# Mutating a minibinder against a Nocardia terpenica protein

The target is the Activator of Hsp90 ATPase homologue 1/2-like C-terminal domain-containing protein from Nocardia terpenica.

Target sequence: MSADDTVTNLRRPPVRQSVLVRSTRPHTFDTFVRTLGTWWPLVPYSAGREQVREVRFDRFVGGRVYEIRSDGTEFDWGRVLSWDPPHRFTLTWTMTSAPTEVELSFTELAPALTRVTVEHRGWDKLTDDELAAACALPGGYTGGAYDLGWAHILRCLVSAVEGADPCDVDA

Starting binder sequence: GLSREEKLELLERAAEEMLRRAEEARRRKADSGGAPETKAEFYRVFRDFHSFSRLHARAKAGDEEALRRALEMVRRAR

Co-folded model of the target and the binder:
């Protein structure tokens, strides 16, 4: 592979966050994709916030991941690029000014211990101004809105899978 | 009584019902603009669903105590 194939595209590495979930991989995966609207912290991590009535996840390549608001309007979060249950899936993420990619991986560390990793990549497609707006970067890329947001979202997944208190921020 | 397989199928149907109730509670909360009674209902239904779902996953993995507890939760919810 020539240097031109990897020009400066890698100067903005992926946002990566991981959590350990004390459950089986199938349960953890299914909680993520089948019950998304019950555990995802829709305030603030949605376009419609309190108005989000439902979240849908079309579980096939080309499927939509989207919210439906109380007035019936829809807003896409992304589309499924790859679908490999219970191991991983990849989405386009269409909420950024240029499309980025989000990959969720589910690694079985033990029969009742699963590591969930999110990798959000493609940030080189944004201008510096677009990146600053998307990430709210007082300290740069690390610690920005998507880095902290994914950490929060994954913490809510842990709460849901492990049967702990709701992680819904609109409480 | 019921075989282990029949018990697990009962839990699958209960899980689907509880998920539907959680989704309905989310919709009611949204439709009301977050009115206090709809928030309280959502949190209760959400907690019940995810607590059950955790026991159900353990039961499917062979945990007999989890199976017993999950069946008890289904019986009490009736």
């Amino acid at each position: 592979m020539s240097a031109d194939d990897t020009v400066t595209n890698l100067r903005r590495p992926p946002v990566r966050q991981s959590v350990l979930v004390r459950s089986t991989r199938p349960h953890t995966f299914d909680t993520f994709v089948r019950t998304l609207g019950t555990w995802w912290p829709l305030v603030p991590y949605s376009a419609g916030r309190e108005q989000v009535r439902e979240v849908r996840f079309d579980r096939f390549v080309g499927g939509r991941v989207y919210e439906i608001r109380s007035d019936g309007t829809e807003f896409d979060w992304g589309r499924v690029l790859s679908w490999d249950p219970p191991h991983r899936f990849t989405l386009t993420w269409t909420m950024t000014s240029a499309p980025t990619e989000v990959e969720l991986s589910f690694t079985e560390l033990a029969p009742a211990l699963t590591r969930v990793t999110v990798e959000h990549r493609g940030w080189d497609k944004l201008t510096d101004d677009e990146l600053a707006a998307a990430c709210a970067l007082p300290g740069g890329y690390t610690g920005g809105a998507y880095d902290l947001g994914w950490a929060h979202i994954l913490r809510c997944l842990v709460s849901a899978v492990e049967g702990a208190d709701p992680c819904d921020v609109d409480a | 009584g019921l075989s282990r397989e029949e018990k697990l199928e009962l839990l699958e149907r209960a899980a689907e019902e509880m998920l539907r109730r959680a989704e309905e509670a989310r919709r009611r909360k949204a439709d009301s603009g977050g009115a206090p009674e709809t928030k309280a209902e959502f949190y209760r239904v959400f907690r019940d669903f995810h607590s059950f779902s955790r026991l159900h996953a353990r039961a499917k993995a062979g945990d007999e105590e989890a199976l017993r507890r999950a069946l008890e939760m289904v019986r009490r919810a009736r």

All structures and outcomes here are computed rather than measured, with each effect reflecting how a model judges the predicted interface.

## Ala22 to Asp

Changing Ala22 to Asp in the binder's first helix is predicted to be very harmful. The alanine only grazes target Thr38, and with aspartate the binder cannot be placed with confidence. A charged group may be hard to accommodate where a methyl group sat, so the starting design is kept.

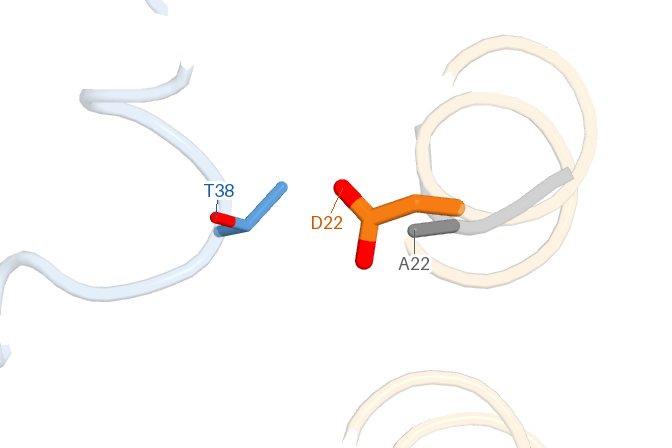
Ala22 to Asp, laid onto the earlier pose, with the old side chain gray, the new one orange and target Thr38 blue. Here and below, any dashes link polar atoms that lie close in one sampled model; the description keeps to bonds found in a majority of the models.

## Arg26 to Trp

Arg26 to Trp, also in helix 1, comes out behind in the prediction. Arginine hydrogen-bonds to the backbone of target Gly37 and rests against Leu42 and Arg53. Tryptophan lies against target Thr38, Leu42, Val52 and Arg53 but lacks that bond, and binder His50 and Ser53 lose hydrogen bonds too. The added packing apparently does not repay the polar losses.

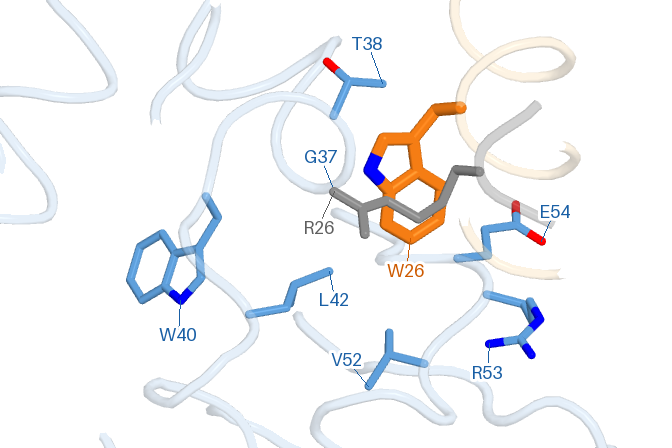
Arg26 to Trp, with target Gly37, Thr38, Leu42, Val52 and Arg53.

## Tyr43 to Lys

In helix 2, Tyr43 to Lys is predicted to be helpful, and this variant becomes the best design so far. Tyrosine contacts target Pro166, Asp168 and Ala171 and hydrogen-bonds to the Ala171 backbone, whereas lysine just brushes Pro166. These contacts do not explain the gain, though a positive charge may suit this acidic end of the target.

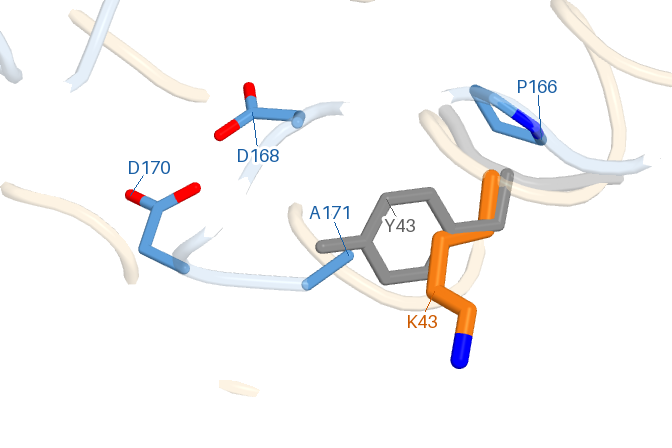
Tyr43 to Lys beside target Pro166, Asp168, Asp170 and Ala171.

## His50 to Leu

The calculation strongly disfavors His50 to Leu in helix 2. Histidine sits against target Thr38 and Ala160, while the leucine variant has no reliable docked arrangement. The site may need a compact ring with polar atoms, which leucine cannot supply.

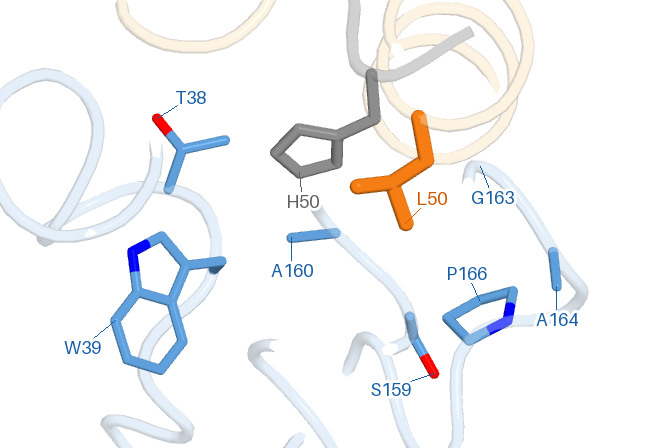
His50 to Leu among target residues including Thr38, Trp39 and Ala160.

## Arg26 to Phe

Arg26 to Phe is predicted to be severely damaging. In the best design so far, arginine bonds to the target's Gly37 backbone, lies along Leu42 and Arg53, and forms a salt bridge with Asp168. Phenylalanine offers neither charge nor side-chain hydrogen bonds, which may be why the model finds no convincing complex.

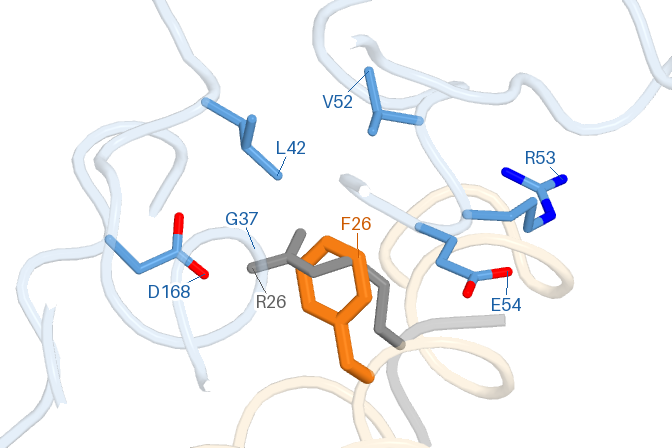
Arg26 to Phe, with target Gly37, Leu42, Arg53 and Asp168.

## Arg26 to Lys and Arg47 to Ser

A variant combining Arg26 to Lys with Arg47 to Ser comes out far behind in the prediction. It replaces both the helix 1 arginine that reaches target Gly37 and Asp168 and the helix 2 arginine that pairs with target Asp165, and the binder's placement becomes uncertain. Lysine keeps the charge but lacks arginine's branched hydrogen-bonding head, while serine gives up both charge and reach. Either mutation, or both, could be responsible.

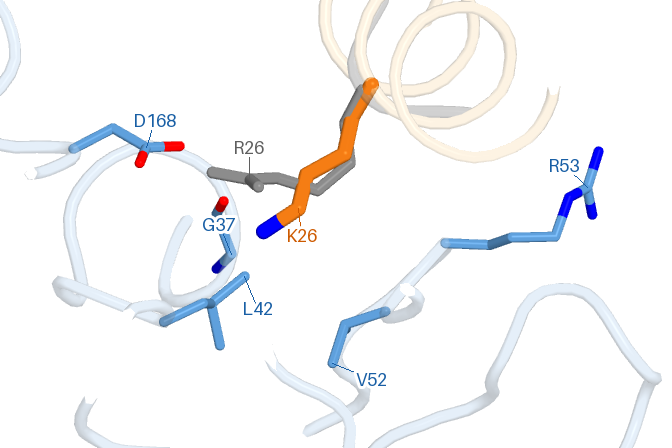
Arg26 to Lys, laid onto the earlier pose, with target Gly37, Leu42, Arg53 and Asp168.

## Arg26 to Asp

Arg26 to Asp is heavily disfavored by the calculation. No trustworthy pose remains to compare with arginine's contacts. Aspartate is probably unable to replace the bond to target Gly37, and its negative charge could repel target Asp168, the arginine's salt-bridge partner.

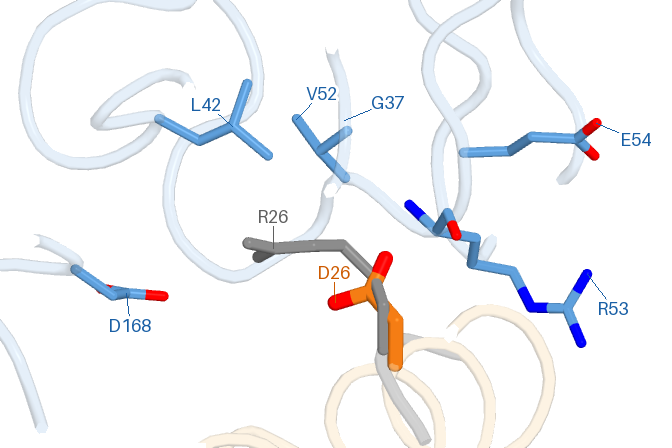
Arg26 to Asp, laid onto the earlier pose, near target Gly37, Arg53, Glu54 and Asp168.

## Glu23 to Lys and Arg47 to Lys

Together, Glu23 to Lys and Arg47 to Lys are predicted to be advantageous, and both join Lys43 in the best design so far. Position 23, in helix 1, only skims target Arg53 before and after. Lys47 keeps the salt bridge to target Asp165 and also nestles against that residue, while binder Phe42 shifts from target Asp168 to Val169. A closer fit at Asp165 or the removal of a negative charge could help, but this variant cannot separate the two.

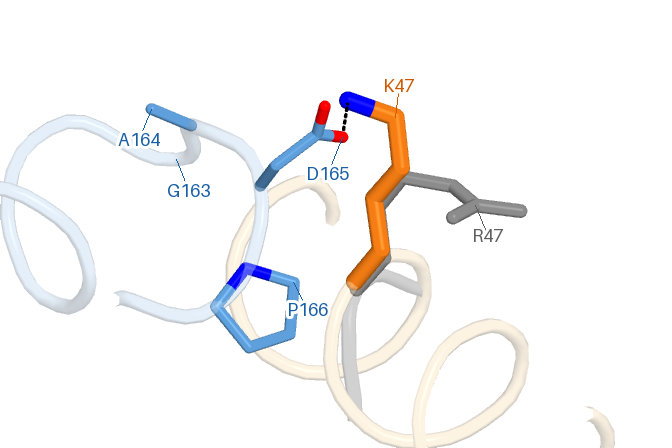
Arg47 to Lys beside target Gly163, Ala164, Asp165 and Pro166.

## Phe49 to Val

Shrinking Phe49 to Val in helix 2 is predicted to be very harmful. The phenyl ring covers target Thr35 and Thr38, whereas valine makes no lasting contact with the target. Binder Ser53 gains a hydrogen bond to target His27, evidently too little to compensate. Position 49 seems to need reach as well as hydrophobic character.

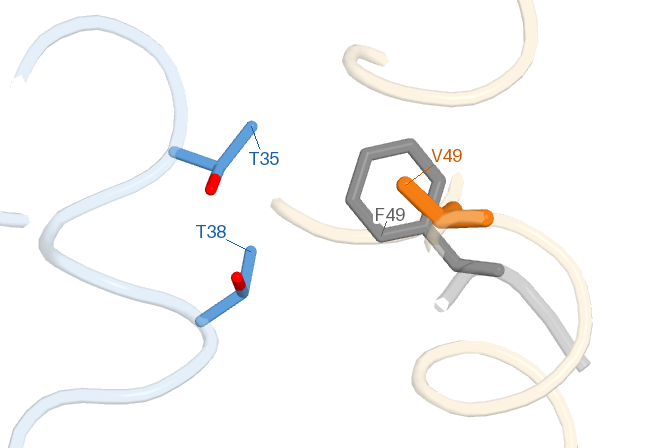
Phe49 to Val, with target Thr35 and Thr38.

## Ser51 to Leu

Ser51 to Leu, in helix 2, is disfavored by the calculation. The serine hydroxyl bonds to the backbone of target Gly163, which leucine hardly contacts. Binder His50 also loses its hydrogen bond to target Thr38. These losses appear to outweigh new contacts from binder Arg26 to target Asp170 and from binder Arg54 to target Gly163.

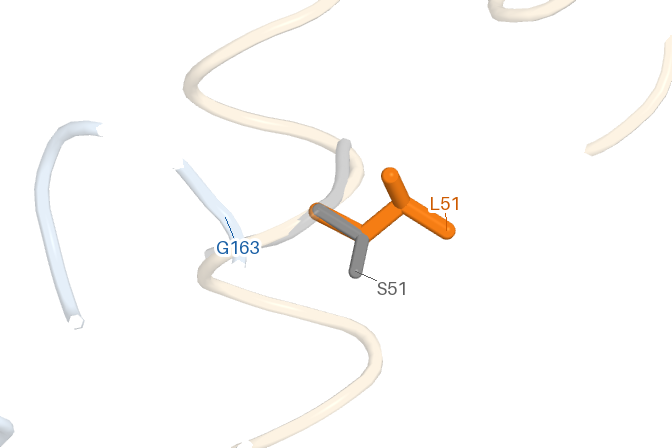
Ser51 to Leu next to target Gly163.

## Lys43 to Tyr

Reverting Lys43 to Tyr leaves the variant far behind in the prediction. In the best design so far, lysine leans on target Val169. Tyrosine instead meets target Pro166 and bonds to the Asp170 backbone, so the contacts alone do not explain the drop. The preference for lysine now holds in both directions, consistent with charge mattering near the target's aspartates.

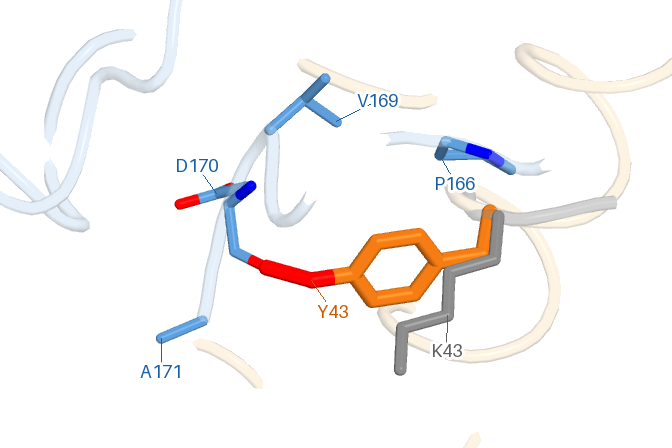
Lys43 to Tyr, with target Pro166, Val169, Asp170 and Ala171.

## Arg27 to Glu

The helix 1 charge reversal Arg27 to Glu is predicted to be highly damaging. Arginine lies against target Arg53 despite their like charges, and forms a salt bridge with target Glu54. Glutamate might seem a natural partner for Arg53, yet the variant cannot be docked reliably. Trading attraction to Glu54 for repulsion is a plausible cause, so both neighbors deserve a look before a charge is reversed.

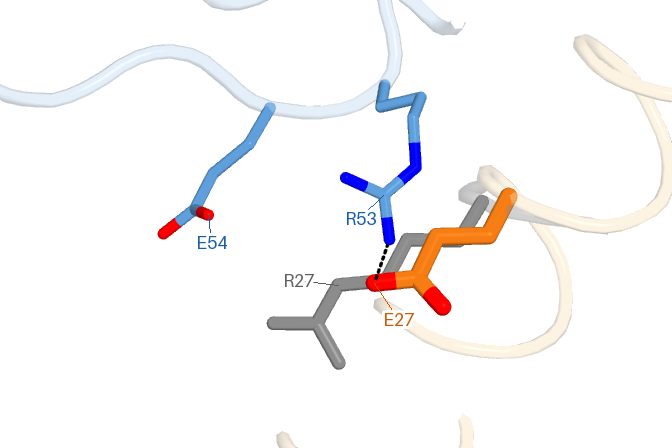
Arg27 to Glu beside target Arg53 and Glu54.

## Lys23 to Trp

The calculation sharply disfavors Lys23 to Trp. Lysine makes only glancing contact with target Arg53, but with tryptophan the model loses confidence in the complex. So light a contact does not account for the result; the bulky ring may crowd the interface, or the positive charge may be missed.

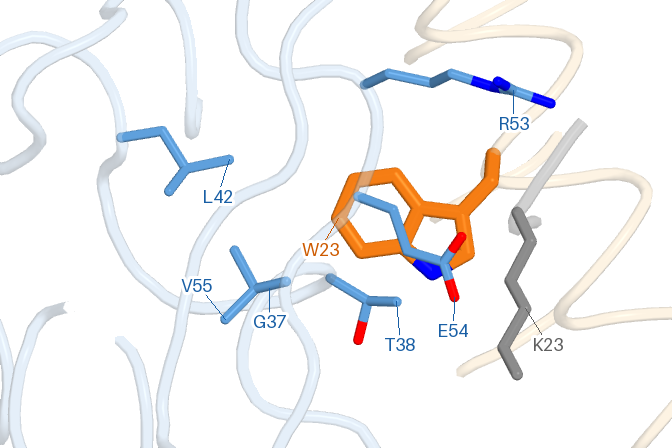
Lys23 to Trp among target residues including Gly37, Leu42, Arg53 and Glu54.

## Lys39 to Ser

Lys39 to Ser, early in helix 2, comes out a long way behind in the prediction. Lysine reaches target Asp170, while serine has no consistent partner, and binder Asp31 also loses contact with target Arg53. A long, positive side chain seems better suited to spanning the gap to the acidic tail.

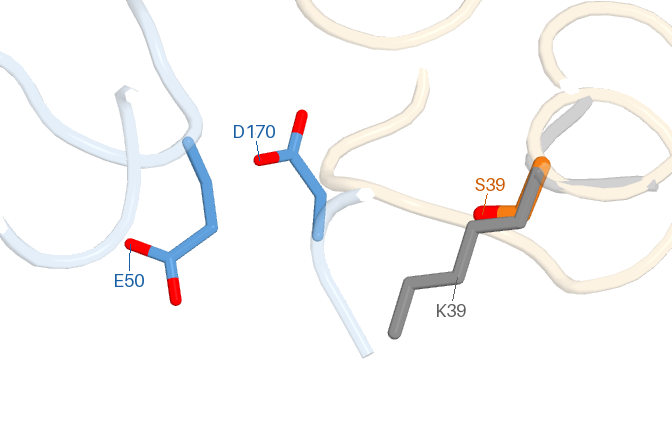
Lys39 to Ser, with target Glu50 and Asp170.

## Arg26 to Ile

Arg26 to Ile is predicted to be harmful. Isoleucine touches target Thr38 and Arg53 but gives up arginine's contact with Leu42 and its bond to the Gly37 backbone. A new salt bridge between binder Lys39 and target Glu50 does not rescue the variant. As with tryptophan, nonpolar contact looks like an incomplete substitute for arginine.

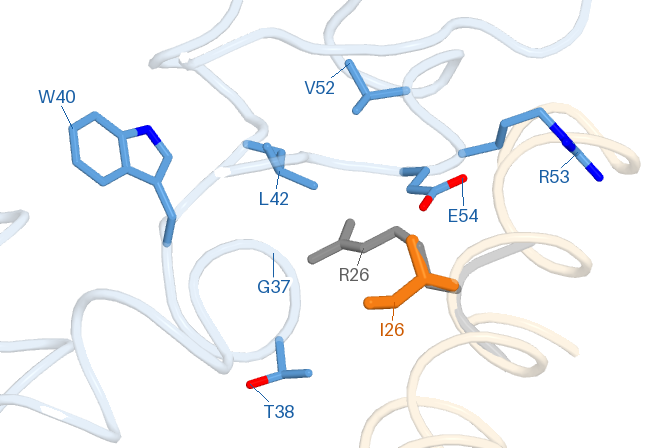
Arg26 to Ile, with target Gly37, Thr38, Leu42 and Arg53.

## Arg26 to Ser

With Arg26 to Ser, the design falls far behind in the prediction. Arginine spans target Gly37, Leu42 and Arg53, whereas the serine variant has no dependable placement. Serine can donate a hydrogen bond but is probably too short to deliver it here.

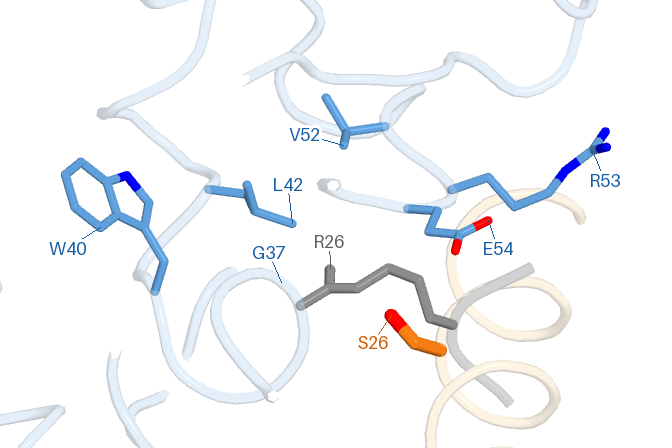
Arg26 to Ser near target Gly37, Trp40, Leu42 and Arg53.

## Ala15 to Phe

Ala15 to Phe in helix 1 is predicted to be highly advantageous, and it is carried into the best design so far. Alanine has no persistent target contact, while the phenyl ring lies against target Arg34. Binder Glu12 and Glu16 now form salt bridges with that same arginine, and binder Lys23 pairs with target Glu54.

In exchange, binder Ala30 and Asp31 leave target Arg53, and binder Phe42 leaves target Val169. An aromatic face is a good partner for arginine, and here it may settle the helix where the existing glutamates can take part.

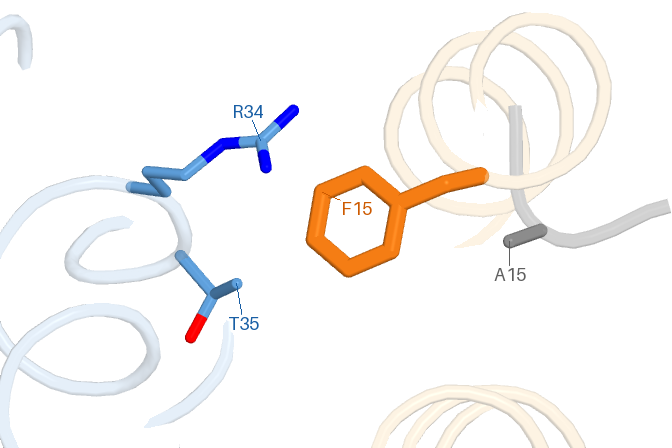
Ala15 to Phe beside target Arg34 and Thr35.

## His50 to Phe

His50 to Phe is strongly disfavored by the calculation. Histidine now contacts target Thr35 and Ala160 and hydrogen-bonds to Thr38 and the Ala160 backbone. Phenylalanine fits against Thr38 and Ala160 but makes neither bond. Binder Arg26 and Lys29 also lose bonds to the backbones of target Trp40 and Val169, respectively. Taken with the leucine variant, this suggests that histidine's ring nitrogens matter.

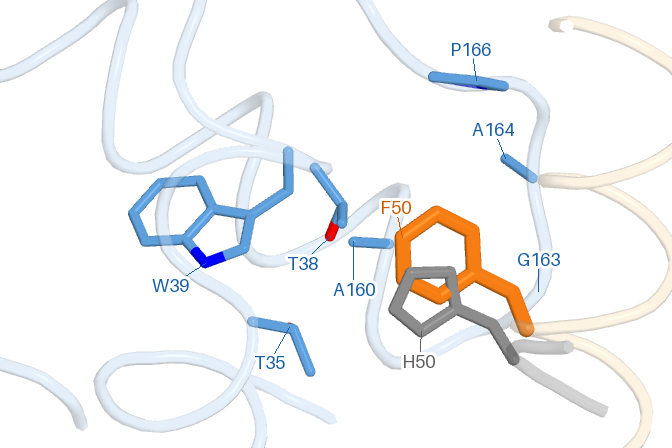
His50 to Phe among target residues including Thr35, Thr38 and Ala160.

## The final design

The best design overall carries Ala15 to Phe, Glu23 to Lys, Tyr43 to Lys and Arg47 to Lys. It comes out far ahead of the start in the prediction, with a confidently modelled interface.

Final binder sequence: GLSREEKLELLERAFEEMLRRAKEARRRKADSGGAPETKAEFKRVFKDFHSFSRLHARAKAGDEEALRRALEMVRRAR

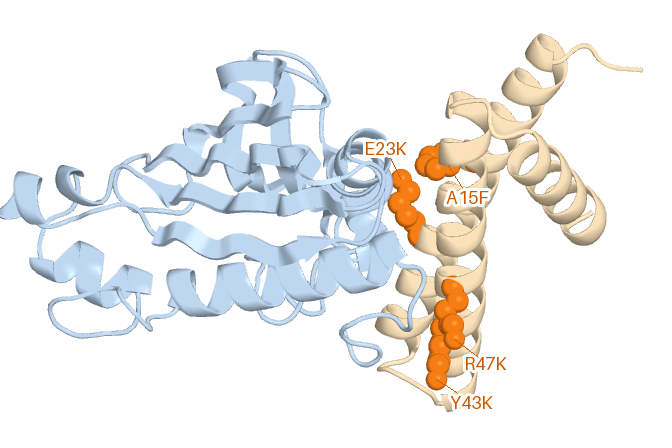
The final complex, with the target pale blue, the binder pale orange and the side chains that differ from the start as orange spheres.

## What this target wants from a binder

On helix 1, the predictions favor arginine at position 26, where it reaches the backbone of target Gly37 and Trp40. Every single replacement tried there does worse. They also favor phenylalanine at 15, flanked by Glu12 and Glu16, to engage target Arg34, and Arg27 beside target Arg53 and Glu54.

On helix 2, the calculation prefers a large hydrophobic ring at 49 over target Thr35, a hydrogen-bonding histidine at 50 between target Thr38 and Ala160, and serine over leucine at 51. Binder Leu19 and Phe46 add packing in this region, though neither was varied.

Facing the target's acidic tail, from Asp165 to Asp170, lysines at binder positions 39 and 43 are favored. Binder Lys47 pairs with target Asp165 and binder Lys23 with target Glu54, but their benefit is shown only as a pair.

The predictions argue against acidic residues at binder positions 22, 26 and 27, tryptophan at 23, short side chains at 39 and 49, and trading the hydrogen bonds at 26, 50 or 51 for hydrophobic bulk.